The target is the bacterial large ribosomal subunit protein bL17: MRHKHGYRKLNRTSSHRKALLKNLAIAIINEERIETTLPKAKTLRSYVEKLVTKARVGDFNAHRAIFQYLQDKEATKKLLNEIAPKFVGVNGGYTRVIKTRLRRGDASQMAFIEFVK

The starting binder is a nanobody: QVQLQESGGGLVQAGGSLRLSCAASGTLSRFGDVGWYRQAPGKERELVAGIFLDDIEFYADSVKSRFTISRDNAKNTVYLQMNSLKPEDTAVYYCAAMRPGDSSHIYWGQGTQVTVSS

Predicted starting complex, target first:
């Protein structure tokens, strides 16, 4: 296997990348639909769906873990009280990623990420 | 040491109301995150209501709109107002709390029995 195909794996260990993903997670919780690059949308989907799963557990520690991750009180409240309750009886697939356009300048593939409900 | 004392449980007819109280004593000068769990016979303990981050209220779907959590910081006490009680609300109710800013340990009360007759 060629080593150059593993670039996305390196992104998982950076504190800077964790801060960027946190900000994107807060944004989709607040706006329920955002546009970003396709690679970021795919990575964000995994993070956000884990947060929804925790929000559905209904346990003290799971709810605290959400706040420890987001460090944003209003986003945590919205996830717990507005977003997660819409997925009662649903196991995964809380978001979708939809390719949109090529960004001018660098031709990056853009995408929406949104909650399915 | 932190000690939590529940009170207010008992026997009530369906459709009735109860108010549970949880008083903290010892080294817990105020609540951090705090909530009420319940455990029915043969079932797992479940969180029914909580207050997170001083003012974020959570309610399980099964009790939403019927139960209200509140607290009185002057008395260092948390309440659970339970209205429109149903036989399926029958359980031992436990107060659970954390120290402010400390998620390393959950303190538990001894529990209070709530029995709702049909």
């Amino acid at each position: 296997m060629r080593h150059k195909h593993g670039y996305r794996k390196l992104n998982r260990t950076s504190s800077h990348r964790k801060a960027l993903l946190k900000n994107l997670a807060i944004a989709i919780i607040n706006e329920e639909r955002i546009e970003t690059t396709l690679p970021k949308a795919k990575t964000l989907r995994s993070y956000v769906e884990k947060l929804v799963t925790k929000a559905r557990v209904g346990d003290f520690n799971a709810h605290r873990a959400i706040f420890q991750y987001l460090q944003d009180k209003e986003a945590t409240k919205k996830l717990l009280n507005e977003i997660a309750p819409k997925f009662v009886g649903v196991n995964g697939g809380y978001t979708r990623v939809i390719k949109t356009r090529l960004r001018r300048g660098d031709a990056s593939q853009m995408a929406f990420i949104e909650f399915v409900k | 040491q932190v000690q939590l004392q529940e009170s207010g449980g008992g026997l009530v007819q369906a459709g009735g109301s109860l108010r549970l109280s949880c008083a903290a004593s010892g080294t817990l000068s105020r609540f951090g995150d705090v909530g009420w769990y319940r455990q029915a016979p043969g079932k797992e303990r479940e969180l029914v209501a909580g207050i997170f981050l001083d003012d974020i209220e959570f309610y399980a779907d099964s009790v939403k709109s019927r139960f209200t959590i509140s607290r009185d910081n002057a008395k260092n006490t948390v309440y659970l107002q339970m209205n429109s009680l149903k036989p399926e609300d029958t359980a031992v109710y436990y107060c659970a709390a954390m120290r402010p800013g400390d998620s390393s340990h959950i303190y538990w009360g001894q529990g209070t029995q709530v029995t709702v007759s049909s």

The site is mostly helical. The binder's CDR2 lies against target His63, Phe67, Lys73, Lys77, Leu80 and Asn81, while framework and CDR3 residues gather around target Phe60. Target Arg64 meets CDR1 and CDR3, forming a salt bridge with binder Asp33.

All structures and binding effects here are computed, not measured. Numbering is sequential along each chain. Mutations are always in the binder, and each trial is built on, and compared with, the best design so far.

## Trial 1: Ser104→Gly

Ser104 in CDR3 has no steady target contact. Removing its side chain is predicted to improve binding, and the mutation is kept. Gly104 grazes target Asn61 and Arg64, while binder Asp33 and Ser103 stop packing against Arg64. Glycine's small size and flexibility may let the loop sit closer.

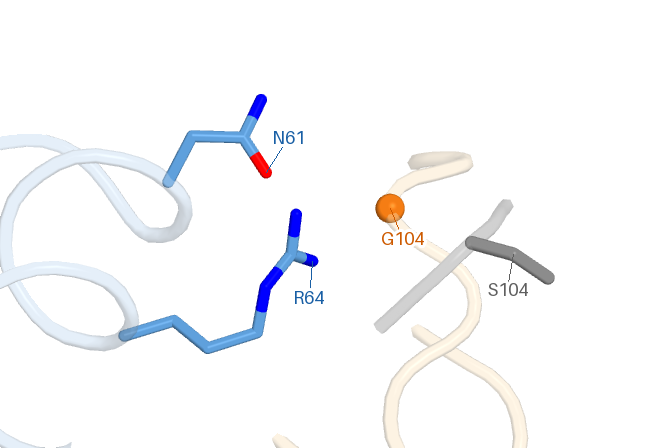
Ser104→Gly by target Asn61 and Arg64, with old side chains gray, new ones orange and target residues blue. The close-ups each come from a single predicted structure, whose polar contacts are dashed; the discussion ignores those that don't recur across predictions.

## Trial 2: Asp54→Val, Ile56→Val, Met98→Leu

Asp54 has no stable contact, Ile56 rests on target Lys73 and Lys77, and Met98 on target Phe60 and Arg64. The combination is predicted to impair binding and is dropped. Each replacement has the same contacts as its predecessor, leaving the decline unexplained.

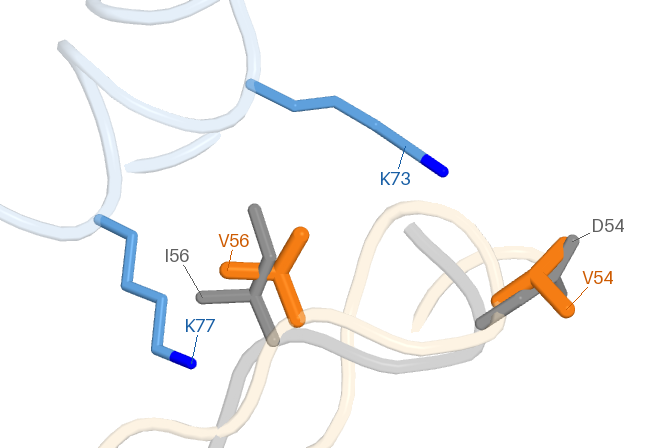
Ile56→Val and Asp54→Val with target Lys73 and Lys77.

## Trial 3: Gly35→Asn, Phe58→Leu

Gly35 brushes target Phe60, and binder Phe58 packs against target His63. This pair is predicted to impair binding severely and is discarded. The variant cannot be placed reliably on the target. Asparagine may crowd a tight space, or leucine may replace the ring poorly.

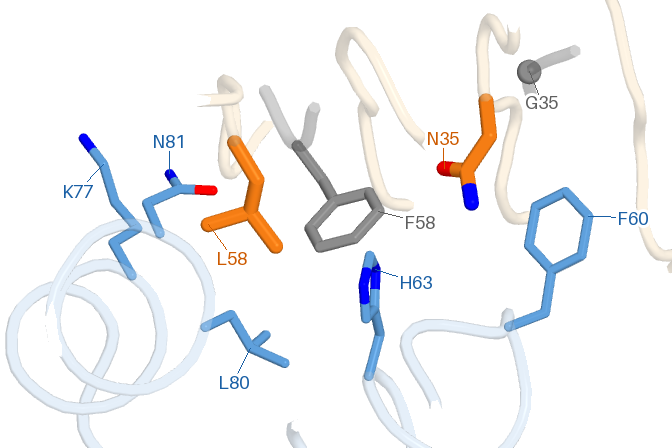
Phe58→Leu and Gly35→Asn with target Phe60, His63 and Leu80.

## Trial 4: Val34→Thr

Val34 in CDR1 just reaches target Phe60. Predicted binding is essentially unchanged, so valine stays. The similarly shaped threonine keeps that faint contact. Binder Phe52 gains target Arg64 and Phe67, and binder Asp61 gains target Val88, without evident benefit.

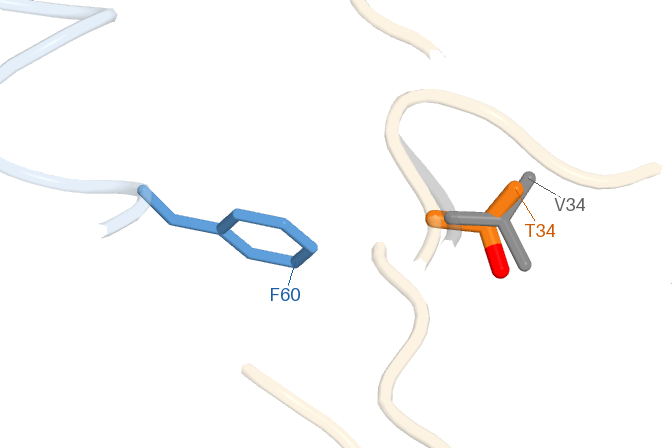
Val34→Thr beside target Phe60.

## Trial 5: Leu53→Tyr, Ile56→Trp, Gly104→Glu

Leu53 contacts target Phe67 and Lys73, hydrogen-bonding to the lysine through its backbone. Ile56 lies on target Lys73 and Lys77, and Gly104 skims target Asn61 and Arg64. The set is predicted to impair binding greatly and is dropped. No dependable pose emerges. All three replacements are larger, so crowding is plausible, though none can be singled out.

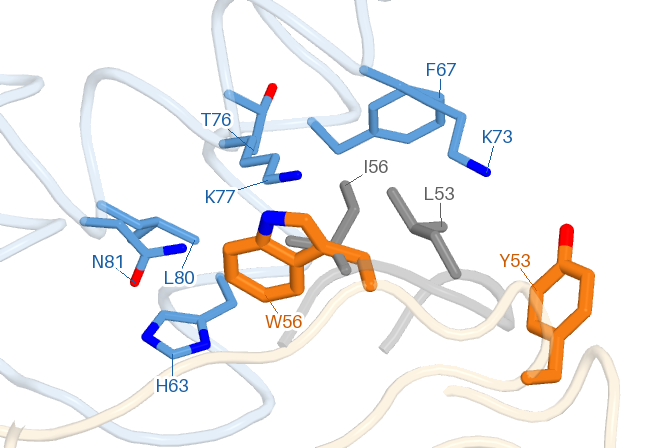
Ile56→Trp and Leu53→Tyr, overlaid on the earlier pose, with target Phe67, Lys73 and Lys77.

## Trial 6: Asp33→Ile, Ile56→Val, Arg99→Pro

Asp33 now only grazes target Phe60, Ile56 still meets target Lys73 and Lys77, and Arg99 has no regular partner. Together the mutations are predicted to improve binding, and all carry forward.

Ile33 packs against target Phe60, Val56 adds target Phe67 and Thr76, and the Pro99 backbone hydrogen-bonds to target Arg64. Binder Phe31 and Phe52 gain Phe67, while binder Leu53 loses it and its hydrogen bond. A nonpolar neighbor probably suits Phe60, and proline may steady CDR3, but the credit cannot be divided.

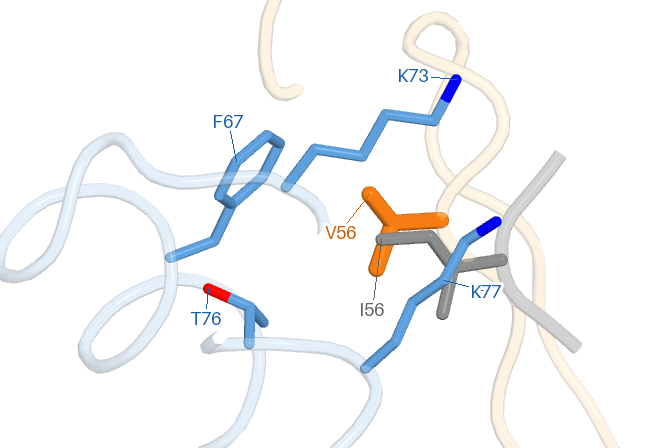
Ile56→Val among target Phe67, Lys73, Thr76 and Lys77.

## Trial 7: Val34→Thr

Val34 still lightly touches target Phe60. On this background, threonine is predicted to impair binding and is not kept. Its own contact is unchanged, but binder Val56 loses target Phe67, and binder Glu57 loses a salt bridge to target Lys77. The effect seems indirect and dependent on the surrounding sequence.

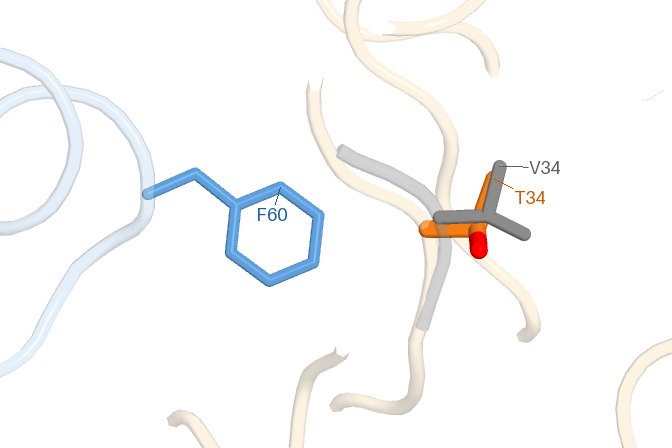
Val34→Thr next to target Phe60.

## Trial 8: Gly101→Arg, Gly104→Ile

Gly101 brushes target Arg64, and the Gly104 backbone hydrogen-bonds to target Asn61. Replacing both is predicted to impair binding, so the glycines remain. Arg101 makes only the same faint contact, and Ile104 trades the hydrogen bond for packing on Asn61. Binder Phe31 and Val56 also leave target Phe67. A preference for glycine at 104 would fit trials 1 and 5, though Arg101 may contribute.

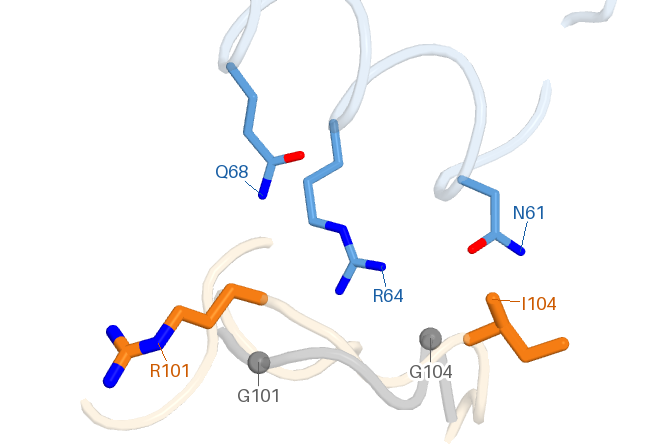
Gly104→Ile and Gly101→Arg with target Asn61, Arg64 and Gln68.

## Trial 9: Asp102→Leu

Asp102 in CDR3 has no lasting target contact. Leucine here is predicted to impair binding and is set aside. It barely reaches target Arg64, while contacts with target Phe67 and Lys73 shift from binder Phe31 and Asp54 to Leu53 and Asp55. That distant rearrangement may matter more than the leucine's own contact.

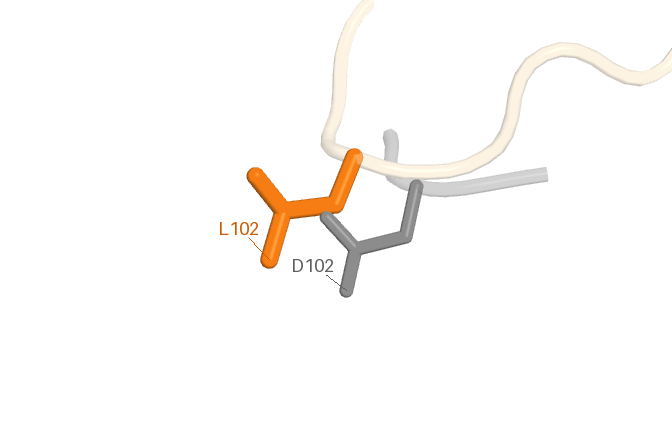
Asp102→Leu, with no target residue close enough to draw.

## Trial 10: Phe52→Thr

Phe52 in CDR2 spans target His63, Arg64 and Phe67. The mutation is predicted to impair binding, and phenylalanine stays. Thr52 only skims His63, and binder Phe31, Asp54 and Val56 all lose Phe67. A short polar side chain probably cannot cover the surface that the ring does.

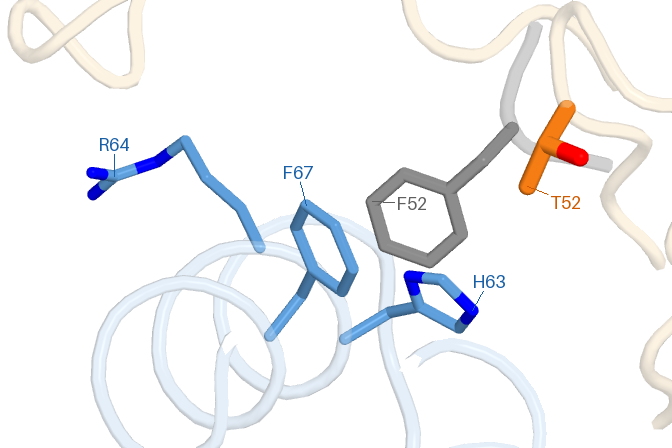
Phe52→Thr facing target His63, Arg64 and Phe67.

## Trial 11: Phe31→Ile, Phe58→Asn

Phe31 lies against target Phe67 and Gln68, and its backbone hydrogen-bonds to target Arg64. Binder Phe58 contacts target Phe60, His63 and Leu80. This pair is predicted to impair binding sharply and is dropped. As in trial 3, no reliable pose is found. Both variants remove the ring at 58, suggesting that it matters, but each also carries a second mutation.

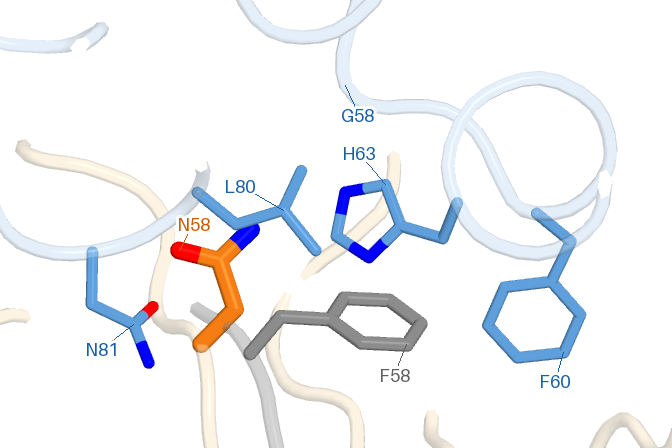
Phe58→Asn with target Phe60, His63 and Leu80.

## Trial 12: Gly32→Asp, Met98→Leu

Gly32 makes no steady contact, while Met98 packs against target Phe60, Asn61 and Arg64. These mutations are predicted to improve binding, and both are kept.

Asp32 forms a salt bridge with target Arg64, and Leu98 retains methionine's partners. Binder Phe52 gains target Thr76 and Leu80, though binder Phe31 and Val56 lose target Phe67. The new charge pair is the likeliest explanation, but Asp32 is not tested alone.

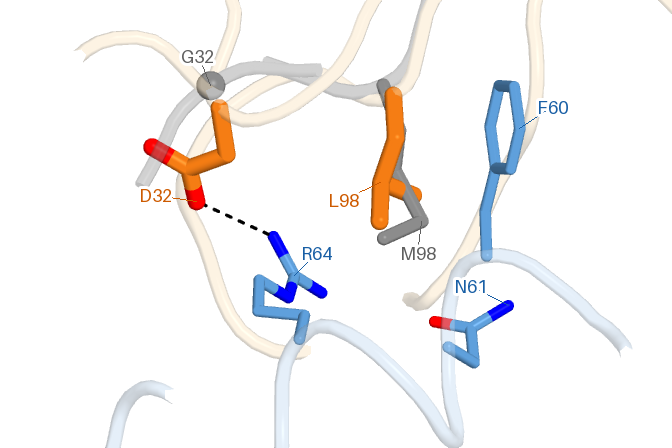
Met98→Leu and Gly32→Asp with target Phe60, Asn61 and Arg64.

## Trial 13: Val34→Thr

Val34 remains at the fringe of target Phe60. This time the swap makes little difference to predicted binding, and valine is retained. Thr34 keeps the light contact, while binder Phe52 loses target Thr76. A hydroxyl apparently offers nothing useful here.

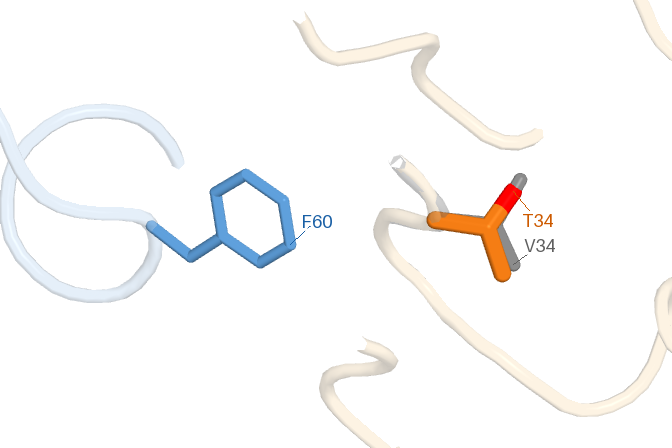
Val34→Thr near target Phe60.

## Trial 14: Ile33→Trp

Ile33 packs against target Phe60 and Arg64. Tryptophan is predicted to impair binding drastically and is discarded. The binder no longer has a trustworthy pose. This single mutation suggests a space that accommodates isoleucine but not a bulky double ring.

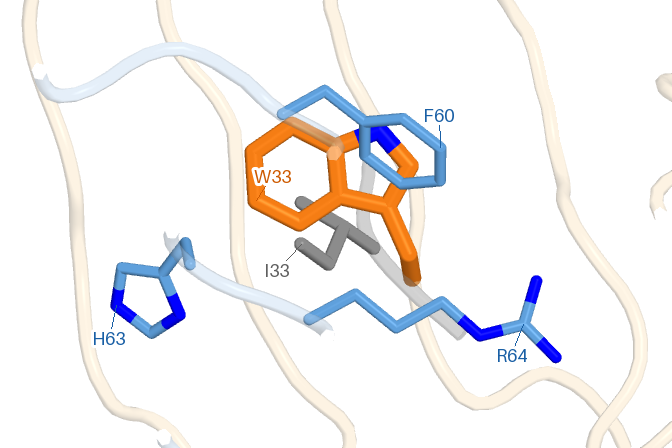
Ile33→Trp with target Phe60, His63 and Arg64.

## Trial 15: Pro100→Arg

Pro100 in CDR3 grazes target Arg64. Arginine is predicted to improve binding and joins the best design so far. It touches Arg64 just as lightly, and binder Phe52 loses target Thr76 and Leu80, so the contacts do not explain the gain.

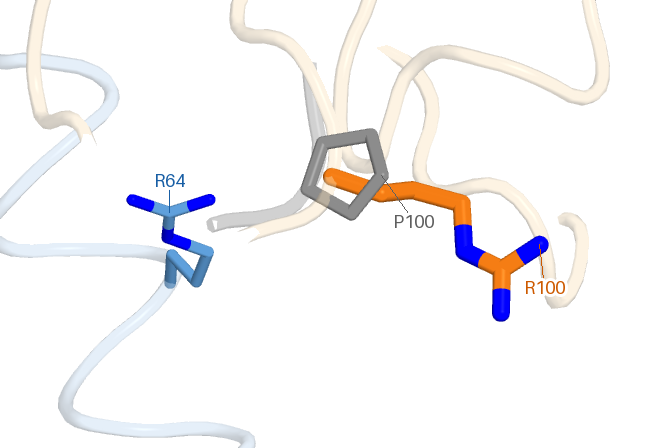
Pro100→Arg beside target Arg64.

## Trial 16: Asp102→Leu

Asp102 again lacks a steady partner. Predicted binding now stays about level, and aspartate remains. Leu102 merely brushes target Arg64, without the rearrangement seen in trial 9. It probably buries too little surface to help.

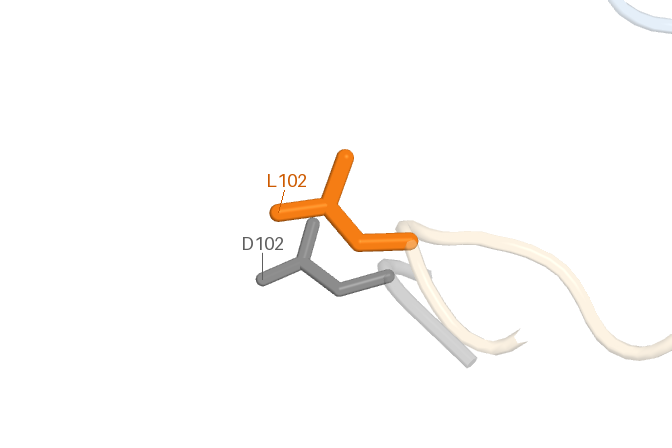
Asp102→Leu, with no target residue near enough to show.

## Trial 17: Leu53→Ile, Glu57→Ile, His105→Tyr

Leu53 and His105 have no stable contacts here, while the Glu57 backbone hydrogen-bonds to target Asn81. The set leaves predicted binding much the same and is not adopted. Ile53 and Tyr105 find no partners, and Ile57 preserves the hydrogen bond, presumably because it needs only the backbone.

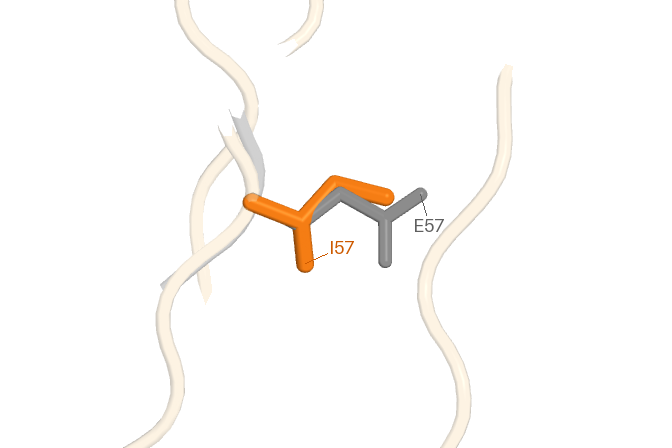
Glu57→Ile, with no target residue close enough to draw.

## The resulting design

The best design overall comes from trial 15: QVQLQESGGGLVQAGGSLRLSCAASGTLSRFDIVGWYRQAPGKERELVAGIFLDDVEFYADSVKSRFTISRDNAKNTVYLQMNSLKPEDTAVYYCAALPRGDSGHIYWGQGTQVTVSS

It carries Gly32→Asp, Asp33→Ile, Ile56→Val, Met98→Leu, Arg99→Pro, Pro100→Arg and Ser104→Gly. Its interface is confidently modelled, and its predicted binding is far better than the starting nanobody's.

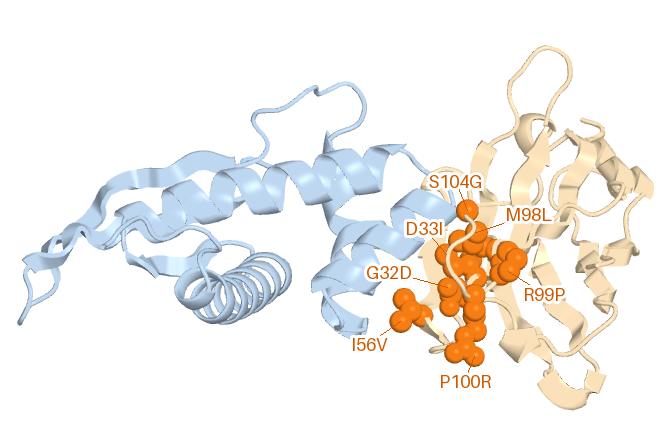
The final complex, with the target pale blue, the binder pale orange and mutated side chains as orange spheres.

## What this target wants

The predictions favor nonpolar packing around target Phe60, supplied by binder Ile33, Tyr37, Leu47, Phe58, Ala96 and Leu98. They favor an aromatic ring at binder position 52, across target His63, Arg64 and Phe67, and probably another at 58. Binder Val56 provides modest aliphatic packing against target Lys73 and Lys77.

Target Arg64 appears to suit an acidic partner at binder position 32, plus backbone hydrogen bonds from binder Pro99 and Ser103. Glycine is favored at binder position 104, where the backbone bonds to target Asn61. Target Asn81 is held by the backbones of binder residues 57 and 59 and by binder Lys64. Arginine at binder position 100 is favored for reasons that remain unclear.

The predictions argue against tryptophan at binder position 33 and threonine at 52. Less certainly, since those mutations come in groups, they discourage losing the ring at 58 or adding bulk at 35, 56 and 104. Threonine at 34 and leucine at 102 are at best neutral.